# Designing a minibinder for a Balneolaceae alkyl hydroperoxide reductase

The target, alkyl hydroperoxide reductase: MKTFLVFVLILMFGITTPGDKILVNATADQIVEKIAEFKNEKPVLVNFWATWCAPCIEEFPFLMKLNKEYEGQFKLIFVSGDFEEAREDAVAFLKKQGVDFETYFKVGKDNDFITTISNEWTGALPFTIVYNKKGEVSAAWEGKAEFETFESELLNVINED

The starting binder: FEYLRREAERLKREYRARIAQSSPEELPALFIEFVYELEDYRREYFRALRAGNPEELRELDELDDEIDELLRQLYRRAFAQ

This is the structural model for those sequences.
Amino acid sequence: MKTFLVFVLILMFGITTPGDKILVNATADQIVEKIAEFKNEKPVLVNFWATWCAPCIEEFPFLMKLNKEYEGQFKLIFVSGDFEEAREDAVAFLKKQGVDFETYFKVGKDNDFITTISNEWTGALPFTIVYNKKGEVSAAWEGKAEFETFESELLNVINED
Amino acid sequence: FEYLRREAERLKREYRARIAQSSPEELPALFIEFVYELEDYRREYFRALRAGNPEELRELDELDDEIDELLRQLYRRAFAQ
Repeated sequence: MKTFLVFVLILMFGITTPGDKILVNATADQIVEKIAEFKNEKPVLVNFWATWCAPCIEEFPFLMKLNKEYEGQFKLIFVSGDFEEAREDAVAFLKKQGVDFETYFKVGKDNDFITTISNEWTGALPFTIVYNKKGEVSAAWEGKAEFETFESELLNVINED
Repeated sequence: FEYLRREAERLKREYRARIAQSSPEELPALFIEFVYELEDYRREYFRALRAGNPEELRELDELDDEIDELLRQLYRRAFAQ
């Protein structure tokens, strides 16, 4: 095995640490655009949470289990509604949960953000929206859910022909 | 809609006073309480907005901004480093 290959692998690990891009600022319009990227490809589950939201924290492992069990069959999107002062705490929590993909940090006025995202949302956390493969809302709800609820709603949109 | 204005004014005045009077130990619980009252207020706000009376709700924007800033200040005192 060539010494050059080992050296390159070490540098690649140092350059591509997952935590550097884990929490990216996004407006409501940017979230809508991100969801639309998966239209005609796969279902999307979007979860809105915050570090201070105990029921959000309690359900978070269920979403991570769902993402692992249905890997490649849907896109999981997390959006933090935390204040800027909590950004580092949100990053720390995401890392502890094993999140190794890009997630989003809400920017913009709350009322405008809420109404752009959904006409059914009052701003209560947690909030979950499930989009089918056509980019249409299949389900949306406020409040903590159990794994079985997340799985049932996801299977509805995965199994659509 | 006079109810929504009155509630926004009450939330601002009440929580401004309670933050000033609370010990540091009480602030995390006060923050959660404020968030829940804001959720109740927003539920009525969006119900009214969806009922087609947006003109009156625009005058609440400045109060909403003040309430959001107050909640942010409370967060810093309750949880920030």

All structures and binding outcomes here are computational predictions, and none has been measured.

## 1. Positions 31 and 61

After replacing F with Y at position 31 and D with G at position 61, does the binder hold the target more or less tightly? Far less tightly, by prediction.

The binder's F31, in helix 2, rests against the target's W52 and F83, while D61, in helix 3, grazes target K109. The variant has no reliable modelled pose, so contacts cannot explain the loss. A hydroxyl may suit that aromatic patch poorly, or glycine may loosen the helix.

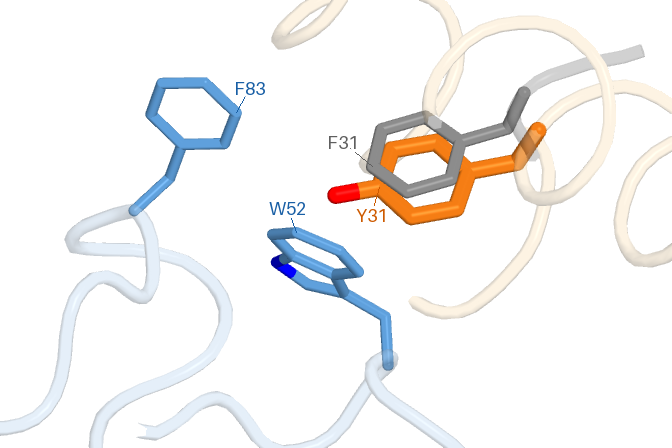
F to Y at position 31 beside target W52 and F83, with the old side chain gray, the new one orange and target residues blue. Throughout, dashed lines are the polar contacts of just the one model drawn; the text goes by what most predictions agree on, which may be fewer bonds.

## 2. Positions 39 and 50

Suppose we introduce E to I at position 39 and R to M at position 50: what happens? Predicted binding falls sharply.

In helix 2, E39 touches target A124, and R50 hydrogen-bonds to the backbone of target N119 and W121. Methionine's side chain cannot donate such bonds, a plausible cost, though no trustworthy pose emerges to check it.

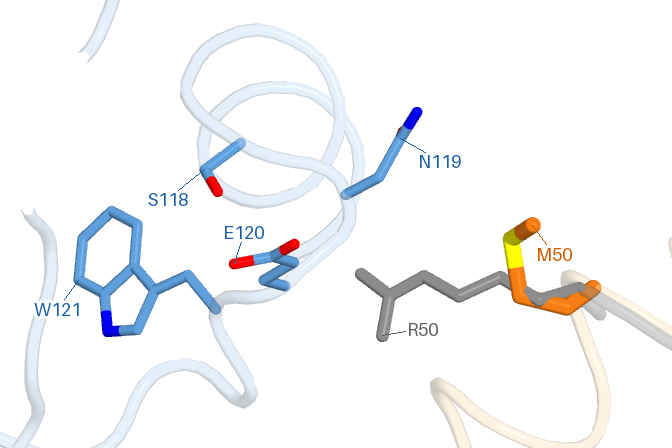
R to M at position 50, with target S118, N119, E120 and W121.

## 3. Positions 29, 36, 39 and 81

What would you expect from A to E at position 29, Y to E at 36, E to N at 39 and Q to L at 81? Probably nothing: computed binding is about the same.

Positions 29, 36 and 81 make no lasting target contact before or after. N39 still touches target A124, suggesting that this contact needs no charge. The starting sequence remains the working design.

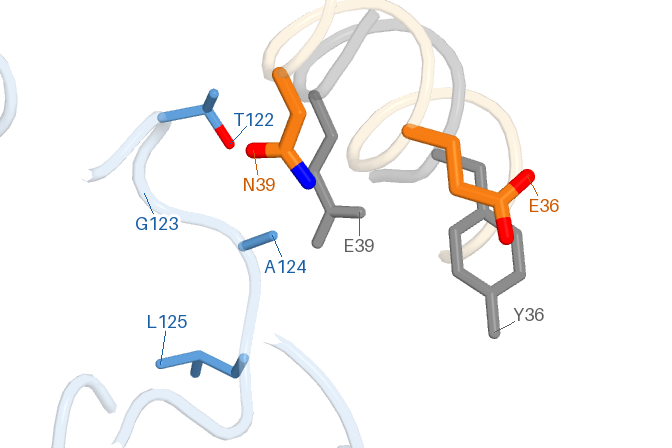
E to N at position 39 and Y to E at 36, with target T122, G123, A124 and L125.

## 4. Positions 68 and 76

After D to Y at position 68 and R to I at 76, is binding tighter or looser? Tighter, the prediction says.

In helix 3, D68 sits near the target's D110, negative beside negative. Tyrosine removes that pairing and lies against target F83. I76 gives up arginine's salt bridge to target E85 but still touches it. Less repulsion and more aromatic packing could explain the gain, though neither replacement is tested alone. Both enter the working design.

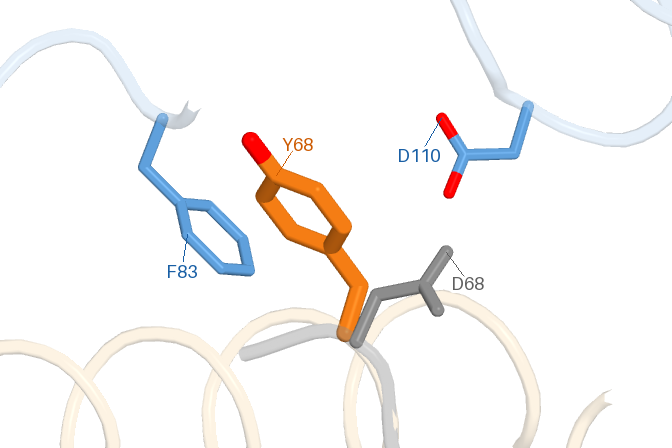
D to Y at position 68, with target F83 and D110.

## 5. Positions 45 and 50

If we introduce Y to T at position 45 and R to K at 50, what happens? Modelled binding decreases.

The binder's Y45 leans on target N111, and R50 bonds to the target's backbone at N119. Neither new residue keeps a steady contact. Lysine preserves the charge, but perhaps lacks the reach and hydrogen-bonding geometry of arginine.

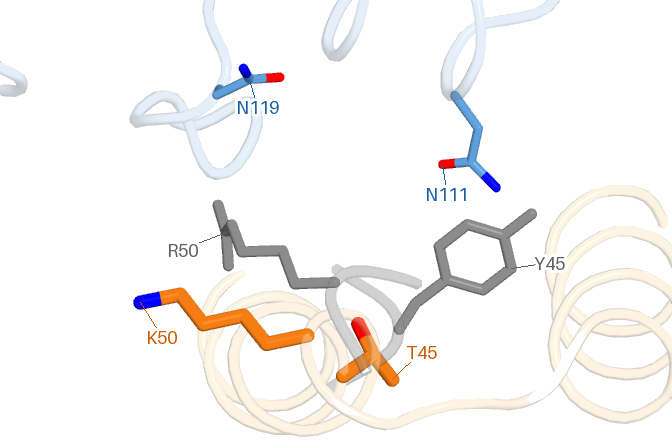
R to K at position 50 and Y to T at 45, with target N111 and N119.

## 6. Positions 46 and 75

What should F to Y at position 46 and Y to A at 75 do? They are expected to weaken binding greatly.

In helix 2, F46 nestles among target N111, I114, T115 and T122; tyrosine keeps all but N111. In helix 3, Y75 spans target W52, F83 and A86, whereas alanine reaches only F83. Losing that broad ring is a likely cost, though either replacement may contribute.

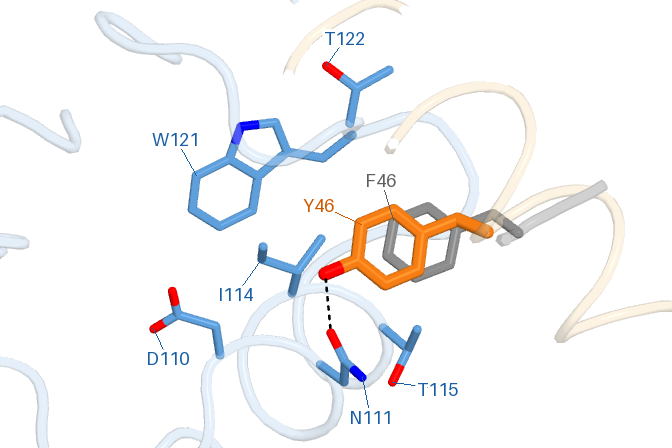
F to Y at position 46, with target D110, N111, I114, T115, W121 and T122.

## 7. Position 72

After R to Y at position 72, is the grip firmer or weaker? Weaker, according to the model.

Both side chains lie against the target's F83 and E85, but arginine's salt bridge with E85 becomes a hydrogen bond from neutral tyrosine. This lone replacement suggests that positive charge matters here.

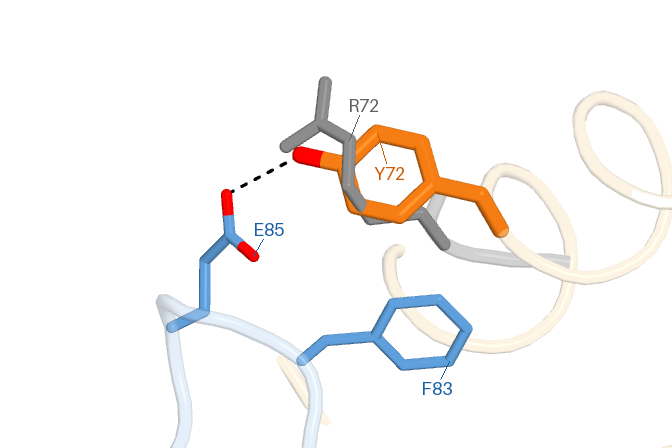
R to Y at position 72, with target F83 and E85.

## 8. Positions 75 and 76

Suppose we make Y to V at position 75 and I to K at 76: what follows? Predicted binding drops steeply.

Valine keeps target F83 but loses W52 and A86, just as alanine does. K76, despite its complementary charge, only brushes target E85, where isoleucine sits snugly. Helix 3 seems to lose packing at both positions.

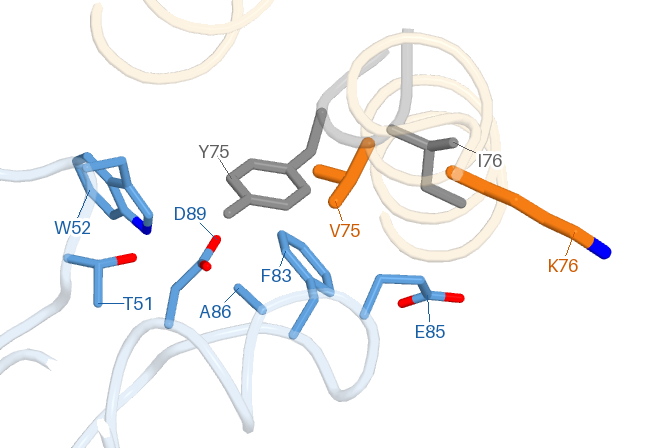
Y to V at position 75 and I to K at 76, with target T51, W52, F83, E85, A86 and D89.

## 9. Positions 42 and 65

What would R to H at position 42 and D to N at 65 do? Probably little: computed binding stays about level.

R42, in helix 2, forms a salt bridge with target D110, hydrogen-bonds to N111 and the T122 backbone, and touches I114. Histidine merely grazes T122. At 65, a salt bridge to target K109 becomes a hydrogen bond. New bonds from binder Y45 and R50 may compensate. Neither replacement is kept.

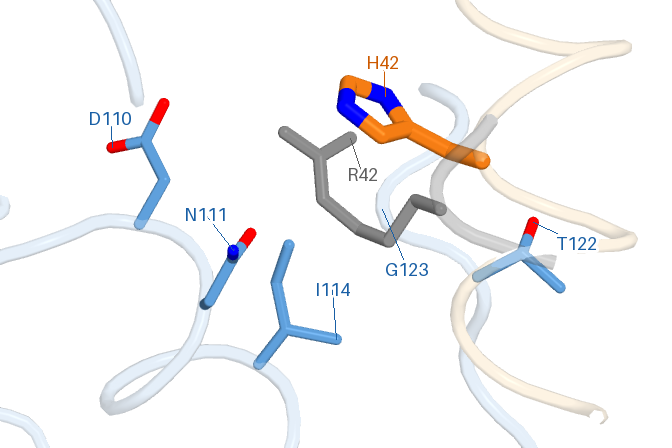
R to H at position 42, with target D110, N111, I114, T122 and G123.

## 10. Position 42

After R to K at position 42 alone, does the binder hold more or less tightly? More tightly, the model indicates.

Of arginine's contacts, lysine keeps only the hydrogen bond to target N111. Meanwhile, binder R50 gains backbone bonds to target S118 and W121. Perhaps a slimmer residue lets R50 settle, as it partly does with histidine, while lysine also holds N111. K42 joins the working design.

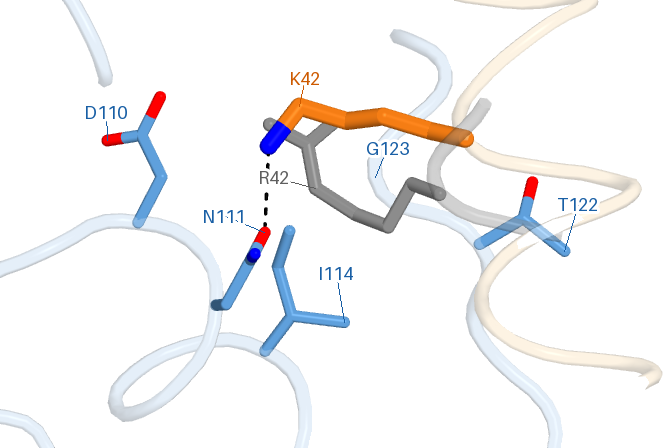
R to K at position 42, with target D110, N111, I114, T122 and G123.

## 11. Positions 43 and 75

If we introduce R to Q at position 43 and Y to I at 75, what happens? Modelled binding decreases greatly.

R43 rests on target T122, which glutamine scarcely reaches. I75 retains target F83 but loses W52, E85 and A86, and binder F31 and Y68 lose contact with F83. Hydrophobicity alone apparently cannot replace the tyrosine ring, although Q43 may share the blame.

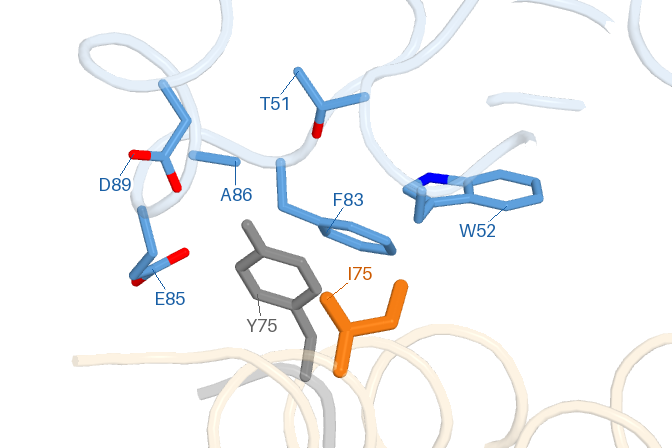
Y to I at position 75, with target T51, W52, F83, E85, A86 and D89.

## 12. Positions 46 and 50

What do you expect from F to Y at position 46 and R to Q at 50? A large weakening is predicted.

Y46 keeps target I114 and T122, adds T115 and hydrogen-bonds to N111. Q50 holds the target's backbone at N119 but releases S118 and W121. That lost anchoring may be responsible, or the added hydroxyl may fit poorly despite its bond.

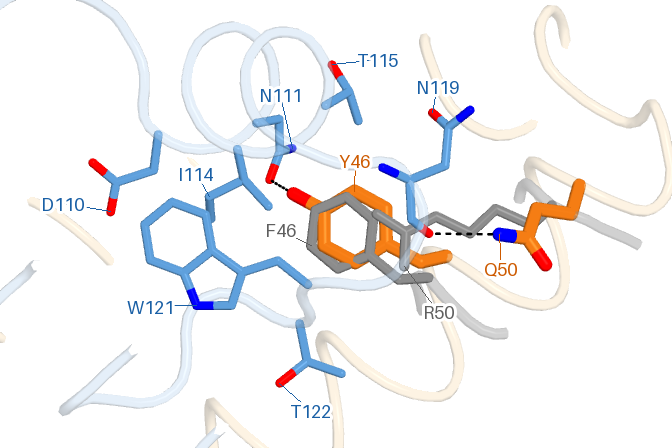
F to Y at position 46 and R to Q at 50, with target D110, N111, I114, T115, N119, W121 and T122.

## 13. Positions 1, 15, 43 and 53

After F to M at position 1, Y to I at 15, R to K at 43 and N to Q at 53, is binding tighter or looser? Tighter, by prediction.

Only position 43 steadily touches the target, and lysine rests on T122 as arginine does. Binder L71 loses target F83. The contacts do not explain the gain. All four replacements enter the working design.

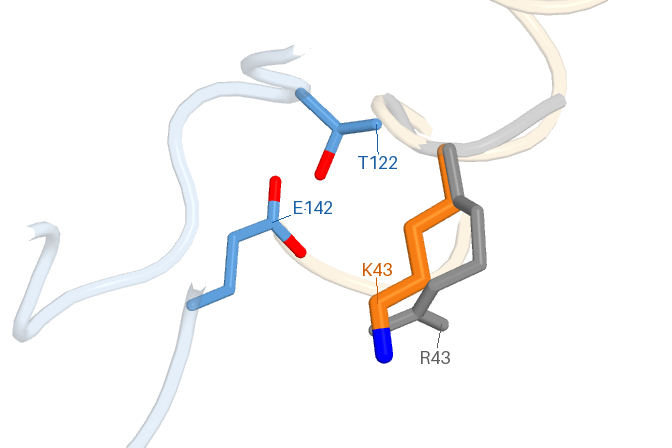
R to K at position 43, with target T122 and E142.

## 14. Positions 23 and 47

Suppose we introduce S to P at position 23 and R to N at 47: what happens? Predicted binding stays put.

Neither loop position 23 nor helix 2 position 47 has a lasting target contact, before or after, which fits the result. The working design stands.

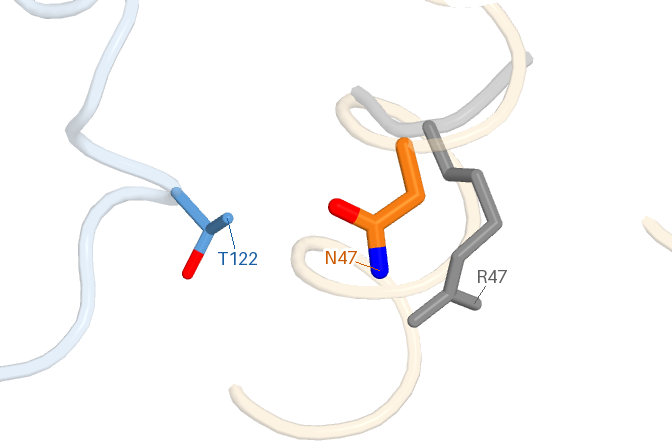
R to N at position 47, with target T122.

## 15. Positions 46, 50, 72 and 75

What should F to Y at position 46, R to Q at 50, R to G at 72 and Y to M at 75 do? They are expected to weaken binding severely.

No dependable pose remains. The replacements disturb helix 2's contacts around target I114 and N119 and helix 3's around F83 and E85, so their separate costs are unknown.

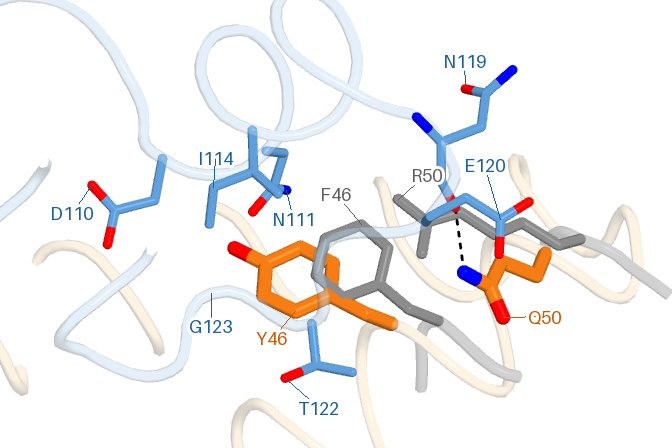
F to Y at position 46 and R to Q at 50, with target D110, N111, I114, N119, E120, T122 and G123.

## What the target wants

The best design is variant 13, which also carries the replacements from variants 4 and 10 and is predicted to bind far better than the start: MEYLRREAERLKREIRARIAQSSPEELPALFIEFVYELEDYKKEYFRALRAGQPEELRELDELDDEIYELLRQLYIRAFAQ

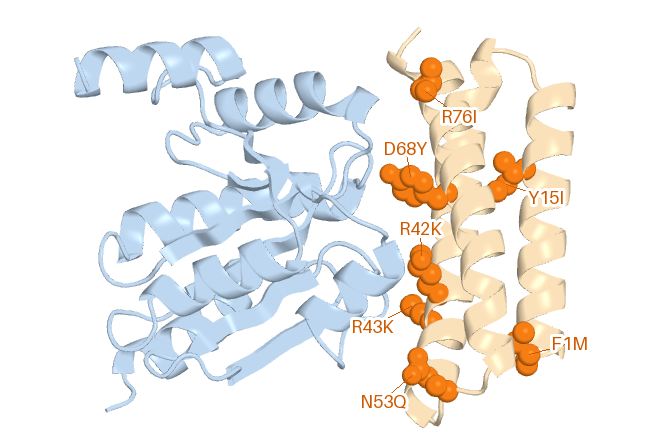
The final complex, with the target pale blue, the binder pale orange and side chains that differ from the start as orange spheres.

The predictions favor covering the target's W52 and F83 with the binder's aromatic F31, Y68 and Y75, supported by hydrophobic I32 and V35. Beside target E85, they favor positive R72 and nonpolar I76.

Around target N111, I114 and T122, they favor the rings of binder Y45 and F46, with lysines at 42 and 43. Binder D64 bonds to target N111, D65 pairs with target K109, and R50 supplies hydrogen bonds to the target's backbone at S118, N119 and W121.

They disfavor losing the charge at 72 and, judging only from combined replacements, an acid at 68, non-aromatic residues at 75, tyrosine at 31 or 46, and replacing R50.